The site posed a mixed chemical problem: a helix and its adjoining loop and strand set isoleucines and a tyrosine beside charged glutamates, with a glycine and an alanine offering little side chain to grip. A binder had to cover the nonpolar surface without leaving polar groups unpaired. The target was a polynucleotide kinase (PNKP) phosphatase domain-containing protein from Enterobacterales, and the binder was a nanobody, numbered sequentially along its chain. All structures and effects on binding were computed, not measured.

Target: MQKAIIFDLDGTLANIESRRAYLTNNPKDWEGFFQGIIHDKPNQPVITLYKIIANDKDHKMIIVSGRPDKYKNESIAWLKKHGISYDFLYMRKHGDRRADYLIKREILNGIIAEGIEVTLTIDDRNSVVQMWREHGITCLQCADGDF

Starting binder: QVQLQESGGGLVQAGGSLRLSCAASGSTSIIFLMGWYRQAPGKEREFVAGIGIIGTTKYADSVKGRFTISRDNAKNTVYLQMNSLKPEDTAVYYCAVATSVNLRRGLFSTSSMNYWGQGTQVTVSS

Folding the sequences together gives this model.
Amino acid sequence: MQKAIIFDLDGTLANIESRRAYLTNNPKDWEGFFQGIIHDKPNQPVITLYKIIANDKDHKMIIVSGRPDKYKNESIAWLKKHGISYDFLYMRKHGDRRADYLIKREILNGIIAEGIEVTLTIDDRNSVVQMWREHGITCLQCADGDF
Amino acid sequence: QVQLQESGGGLVQAGGSLRLSCAASGSTSIIFLMGWYRQAPGKEREFVAGIGIIGTTKYADSVKGRFTISRDNAKNTVYLQMNSLKPEDTAVYYCAVATSVNLRRGLFSTSSMNYWGQGTQVTVSS
Repeated sequence: MQKAIIFDLDGTLANIESRRAYLTNNPKDWEGFFQGIIHDKPNQPVITLYKIIANDKDHKMIIVSGRPDKYKNESIAWLKKHGISYDFLYMRKHGDRRADYLIKREILNGIIAEGIEVTLTIDDRNSVVQMWREHGITCLQCADGDF
Repeated sequence: QVQLQESGGGLVQAGGSLRLSCAASGSTSIIFLMGWYRQAPGKEREFVAGIGIIGTTKYADSVKGRFTISRDNAKNTVYLQMNSLKPEDTAVYYCAVATSVNLRRGLFSTSSMNYWGQGTQVTVSS
């Protein structure tokens, strides 16, 4: 059975510290949050883990992001700049305003249906971490995710 | 609403080849499954080939080794390369896609596919 490991992008591979304030607003300022992504610094400890796993070549490397796909080209460029190769990149379709965990659950169901064993996920957002774990998948929560 | 545009059908002699294409447009959801189905006169629609979002392929036994399915995710387009065609491959070929996956259904069952093309005729003469 083909194995895979899923990494989140924001707050996992990319450092979102400069954008965190947008998510403490009530209501949360998602437009400001996404408009700031071009300035993200790499989260080097997580990228180091990513590259070690990818070098083993035992797993498909899958990046699943709640970013709208209107930022796809910028996201691909950012990943290339930081030396992050991937087998698959899945993003929220532009205009899909559902919660992040619902989008990622749909993607997971598609991956599982193709007979792929997801052995590990790396994510930061509490609701998404809970969703991974509810599917019986080990999730390494790499940062505080109460947002 | 997803709209599917098939092309590439036609008349070919036995042993020949054809390449079908189907472009999906208008989707506001990820297209997880893409597939080809066919229906000969007087017969039920049957599965031919399917491909998932990560590239997993499945083929009907009758076409294995002769047909190859592929997809271009950037273009939301699925292709069917049909080689070594036989008269029994004569049918209307339908493109279908799924924008969600129900794990309780067969991966490429007709009930799993929620958008269908209008079909393209493939005729293989002896």

Each mutant was made from, and compared with, the incumbent, the best design up to that point. All edits were in the binder.

## Mutant 1: Ile30Val/Gly52Thr

In CDR1, Ile30 rested on target Ile107, while Gly52 in CDR2 grazed target Glu114. With Ile30Val/Gly52Thr, the binder was predicted to hold the target far less firmly. No reliable pose emerged. A threonine may have crowded the glycine's position, but the shorter valine could also have contributed.

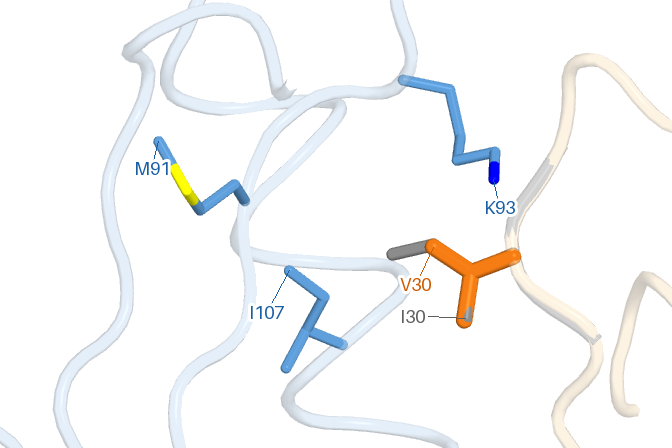
Ile30Val laid onto the earlier pose, with the old side chain gray, the new one orange and target Met91, Lys93 and Ile107 blue. Each close-up shows one of several predicted models, with close polar atoms joined by dashes; a bond that most other predictions lack is treated as absent in the text.

## Mutant 2: Ile54Lys

Ile54 in CDR2 lay against target Phe88, Tyr90, Glu114 and Ile116 and made a backbone hydrogen bond to Glu114. The Ile54Lys variant was predicted to engage the target less strongly than the incumbent. The pose shifted, lysine kept only the Glu114 interactions, and binder Ile30 and Phe32 left target Ile107. A charged side chain was probably a poor match for this largely nonpolar patch.

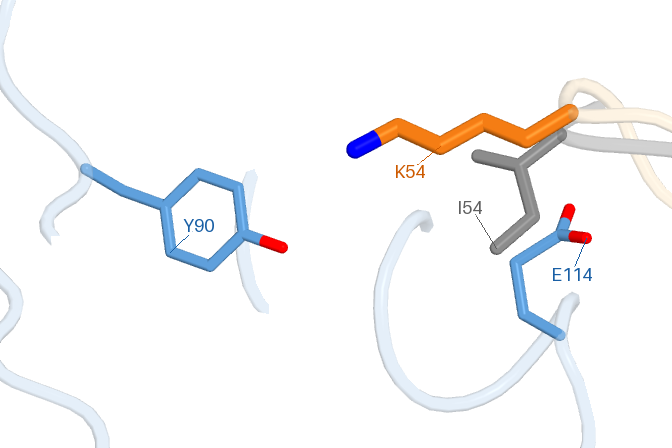
Ile54Lys with target Tyr90 and Glu114, the old binder laid onto the new pose.

## Mutant 3: Thr28Trp/Ile54Asn

Thr28 in CDR1 brushed target Lys93, and Ile54 covered the nonpolar patch. With Thr28Trp/Ile54Asn installed, the binder was expected to prove far inferior. It could not be placed reliably. Polar asparagine may have covered the patch poorly, although the bulky tryptophan was not tested separately.

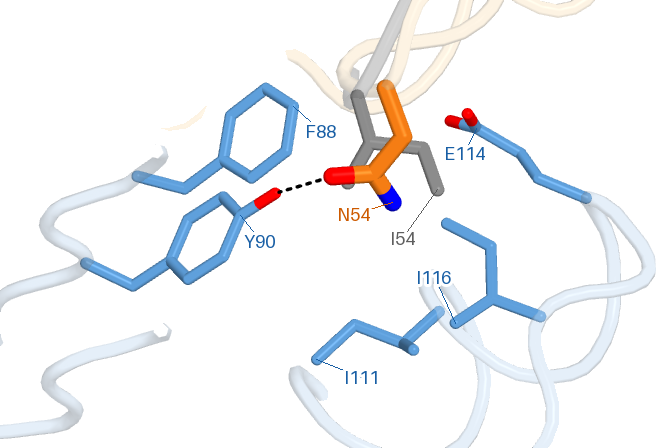
Ile54Asn with target Phe88, Tyr90, Ile111, Glu114 and Ile116.

## Mutant 4: Ser29Asp

Ser29 in CDR1 made only marginal contact with target Lys93. The computed verdict on Ser29Asp was a gain, and it became the incumbent. Aspartate had no stable partner, but binder Ile30, Ile53 and Ile54 gained target Tyr90, Phe88 and Ile111, respectively. Binder Thr56 lost a hydrogen bond to the backbone of target Glu114. The benefit was probably indirect, perhaps through loop positioning.

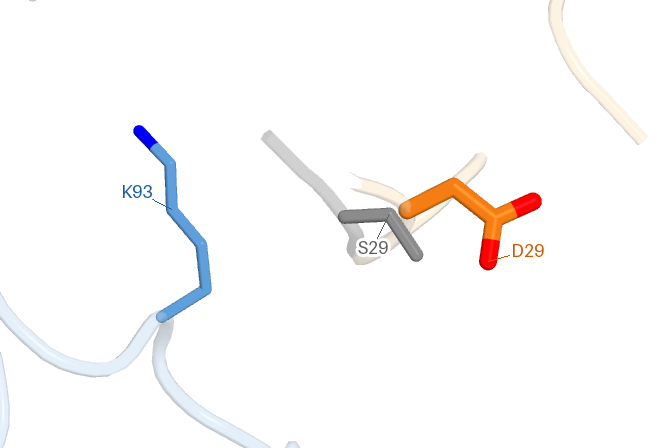
Ser29Asp with target Lys93.

## Mutant 5: Ile30Thr/Ile54Tyr

Ile30 now touched target Tyr90, Glu106 and Ile107, while Ile54 met target Phe88, Ile111, Glu114 and Ile116. With Ile30Thr/Ile54Tyr, the binder was predicted to hold the target more firmly, and both edits were carried forward.

In a shifted pose, Thr30 hydrogen-bonded to target Glu106. Tyr54 spanned target Tyr90, Gly110, Ile111 and Glu114, keeping the backbone bond to Glu114, and binder Leu33 reached target Ala113. A hydroxyl suits a carboxylate, and a flat ring can cover the helix surface that a glycine leaves open, so either edit may have helped.

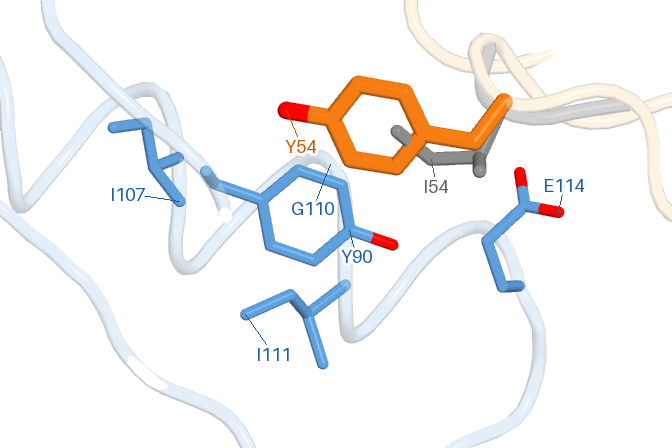
Ile54Tyr with target Tyr90, Gly110, Ile111 and Glu114, the old binder laid onto the new pose.

## Mutant 6: Leu103Ser

Leu103 in CDR3 contacted target Met1, Ile112, Gly115 and Glu117. The Leu103Ser variant was predicted to engage the target about as strongly as the incumbent, which was retained. Serine made no lasting contact, suggesting that the leucine contributed little despite its reach.

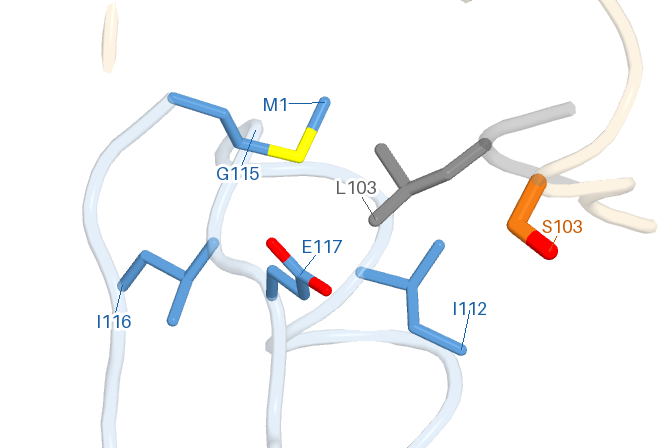
Leu103Ser with target Met1, Ile112, Gly115 and Glu117.

## Mutant 7: Phe32Glu/Tyr54Ile

Phe32 in CDR1 lay across target Glu106, Asn109 and Gly110, and Tyr54 covered the adjacent helix surface. With Phe32Glu/Tyr54Ile installed, the binder was expected to be far inferior. Its placement was uncertain. Glutamate may have been repelled by target Glu106, and isoleucine, although the original residue, may not have suited the shifted pose.

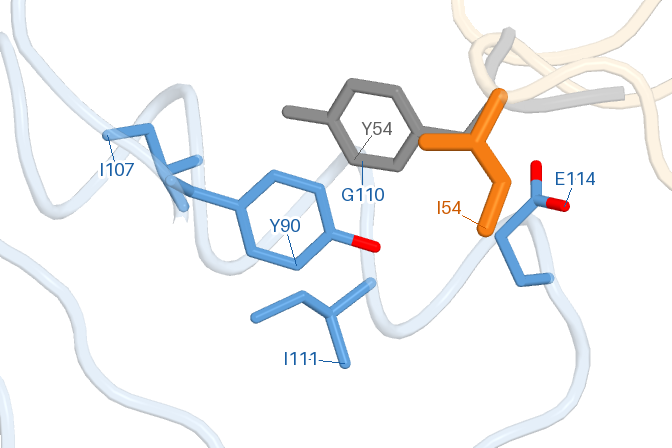
Tyr54Ile laid onto the earlier pose, with target Tyr90, Gly110, Ile111 and Glu114.

## Mutant 8: Phe32Lys/Val101Leu

Phe32 covered target Gly110 and its neighbors, while Val101 in CDR3 sat against target Asn109, Ile112 and Ala113. Phe32Lys/Val101Leu was computed to be a large loss. No dependable complex was obtained. Any attraction between lysine and target Glu106 apparently failed to offset the missing ring, the larger leucine, or both.

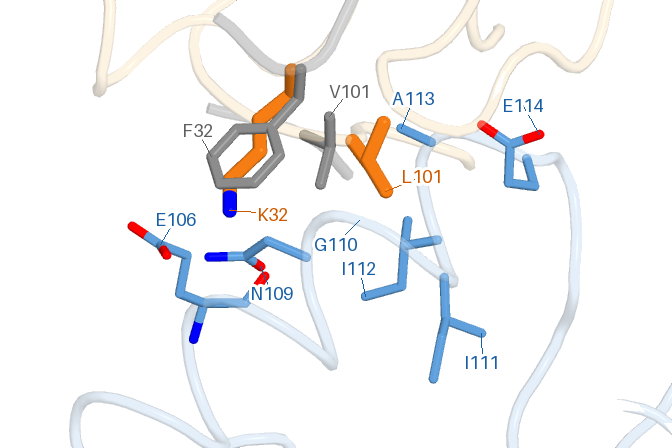
Phe32Lys/Val101Leu laid onto the earlier pose, with target Glu106, Asn109, Gly110, Ile112 and Ala113.

## Mutant 9: Leu107Met

Binder Leu107 in CDR3 rested on target Ala113. With Leu107Met, the modelled hold on the target was far weaker. Methionine reached target Ala113, Glu114 and Gly115, while binder Leu103 lost target Gly115 and Glu117. The longer side chain may have disturbed the loop, but these contacts did not explain so large a drop.

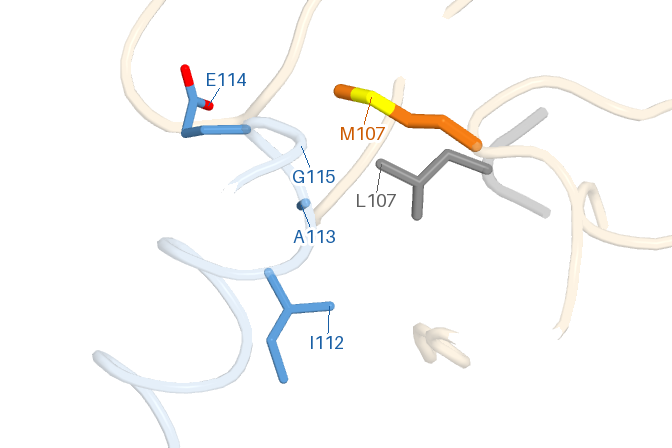
Leu107Met with target Ile112, Ala113, Glu114 and Gly115.

## Mutant 10: Phe32Ile/Gly52Arg

Phe32 lay on the target helix at Glu106, Asn109 and Gly110, and Gly52 skirted target Ala113 and Glu114. The Phe32Ile/Gly52Arg variant was predicted to engage the target far less strongly than the incumbent. It yielded no trustworthy pose. Arginine may have lacked room, and branched isoleucine may have been a poor substitute for a flat ring.

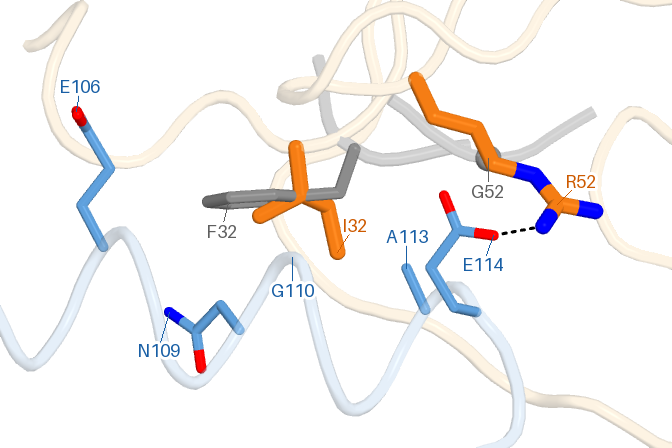
Phe32Ile/Gly52Arg with target Glu106, Asn109, Gly110, Ala113 and Glu114.

## Mutant 11: Tyr54Asp/Leu103Lys

Tyr54 adjoined target Tyr90, Ile111 and Glu114, and Leu103 reached target Ile112 and Glu117. With Tyr54Asp/Leu103Lys installed, a far inferior binder was expected. The complex was poorly defined. Aspartate removed the ring and introduced negative charge near target Glu114, making it the likelier cause, though lysine's effect was not isolated.

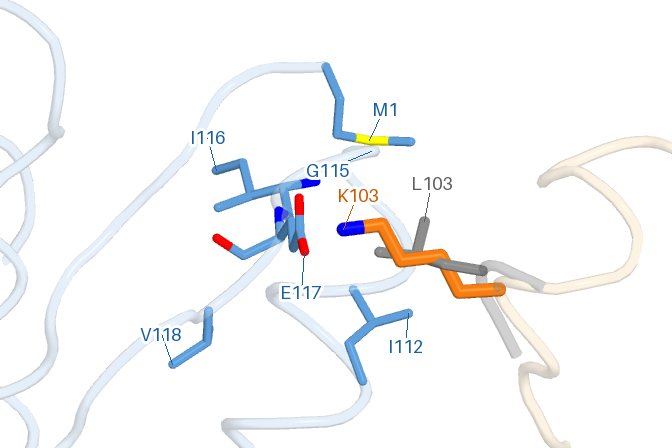
Leu103Lys laid onto the earlier pose, with target Met1, Ile112, Gly115 and Glu117.

## Mutant 12: Tyr54Leu

Tyr54 bridged target Tyr90 and the helix at Gly110, Ile111 and Glu114. The computed verdict on Tyr54Leu was a large loss. This edit alone left the binder without a credible pose. Hydrophobicity was apparently insufficient in this arrangement, which seemed to depend on the tyrosine's shape or reach.

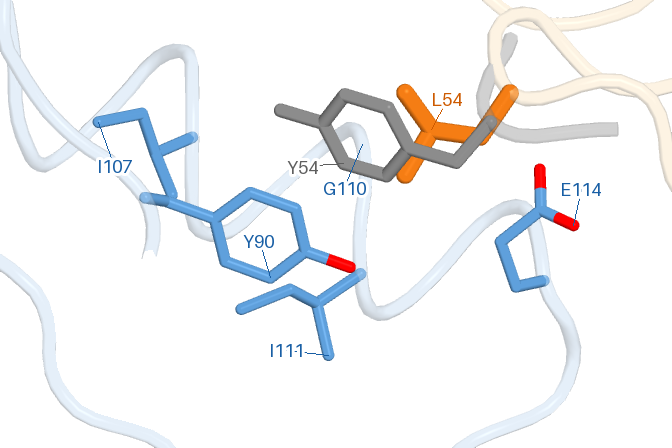
Tyr54Leu with target Tyr90, Gly110, Ile111 and Glu114.

## Mutant 13: Tyr54Pro/Leu103Val

Tyr54 also made a backbone hydrogen bond to target Glu114, while Leu103 lay by target Met1 and Ile112. With Tyr54Pro/Leu103Val, the binder was predicted to hold the target much less firmly. No pose could be assigned with confidence. Proline lacks both an aromatic ring and a backbone NH, and was a more plausible cause than valine at a position that had tolerated serine.

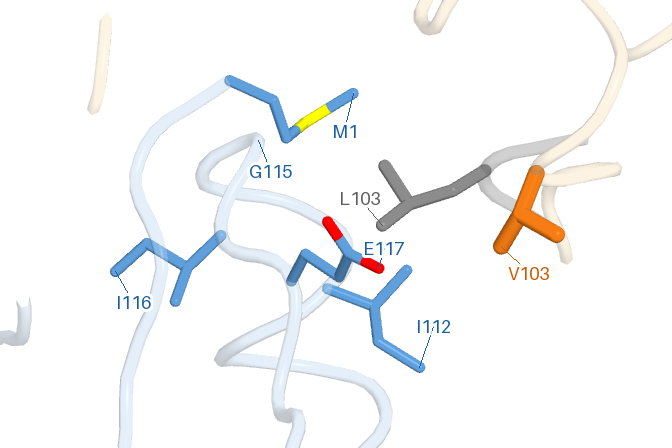
Leu103Val laid onto the earlier pose, with target Met1, Ile112, Gly115 and Glu117.

## Mutant 14: Lys58Phe/Asn102Ser

Lys58 in CDR2 had no persistent target contact, and Asn102 in CDR3 grazed target Ile112. The Lys58Phe/Asn102Ser variant was predicted to engage the target more strongly than the incumbent, and replaced it. Phe58 settled against target Glu114 and Gly115, while Ser102 remained marginal. The ring may have usefully covered the end of the helix, although the two edits were not separated.

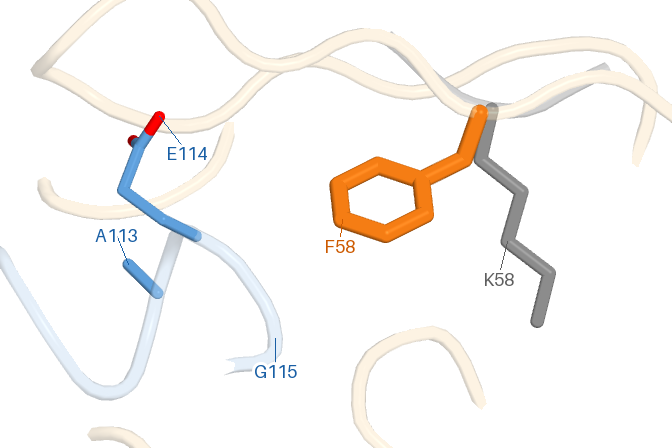
Lys58Phe with target Ala113, Glu114 and Gly115.

## Mutant 15: Gly52Glu

Gly52 lay just within reach of target Ala113 and Glu114. With Gly52Glu installed, the binder was expected to prove far inferior. Its position on the target became uncertain. Charge repulsion was possible, but mutants carrying threonine or arginine here had also fared badly, so crowding or a backbone requirement for glycine fitted the set better.

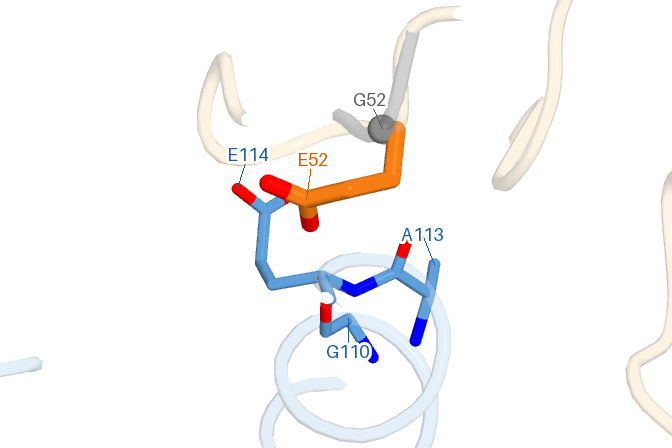
Gly52Glu laid onto the earlier pose, with target Gly110, Ala113 and Glu114.

## Mutant 16: Leu107Trp

Binder Leu107 now touched target Ile112 and Ala113. Leu107Trp was computed to be a large loss. Tryptophan kept Ala113 but exchanged Ile112 for Gly115. Like methionine, it extended toward the target loop, suggesting that compact leucine fitted the helix better.

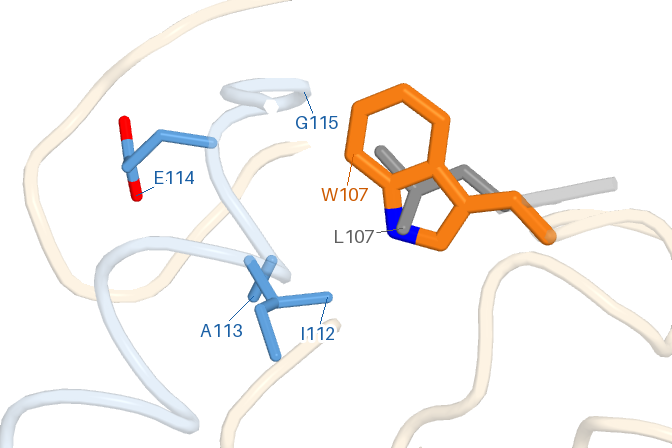
Leu107Trp with target Ile112, Ala113, Glu114 and Gly115.

## What the predictions favored

The best design was mutant 14, which carried Ser29Asp/Ile30Thr/Ile54Tyr/Lys58Phe/Asn102Ser. It was predicted to bind far better than the starting design, with a confidently modelled interface.

Final binder: QVQLQESGGGLVQAGGSLRLSCAASGSTDTIFLMGWYRQAPGKEREFVAGIGIYGTTFYADSVKGRFTISRDNAKNTVYLQMNSLKPEDTAVYYCAVATSVSLRRGLFSTSSMNYWGQGTQVTVSS

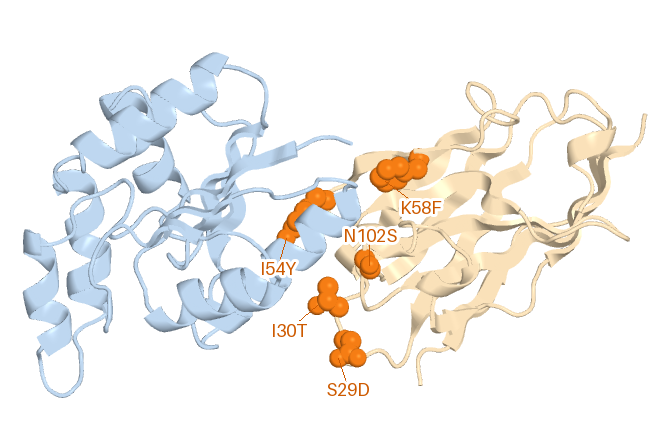
The whole final complex, with the target pale blue, the binder pale orange and side chains that differ from the start as orange spheres.

The interface centered on target Glu114, which made backbone hydrogen bonds with binder Ile53, Tyr54, Gly55 and Thr56, and a further bond with the Thr56 side chain. Around this anchor, the predictions favored tyrosine at binder position 54, spanning target Tyr90, Gly110 and Ile111, and glycine at binder position 52. Target Ile112 and Ala113 were best served by compact aliphatic residues, notably binder Leu107.

Paired edits gave less certain support to binder Thr30 as a hydrogen-bond partner for target Glu106, and to the binder's Phe32 and Phe58 rings over target Gly110 and Gly115. Binder Asp29 helped without a steady contact, and Leu103 could give way to serine with little change.

The predictions disfavored charged or polar replacements for the nonpolar cover at binder position 54, and leucine there in the shifted pose. They also argued against losing the ring at binder position 32, adding a side chain at 52, or placing a longer or bulkier one at 107.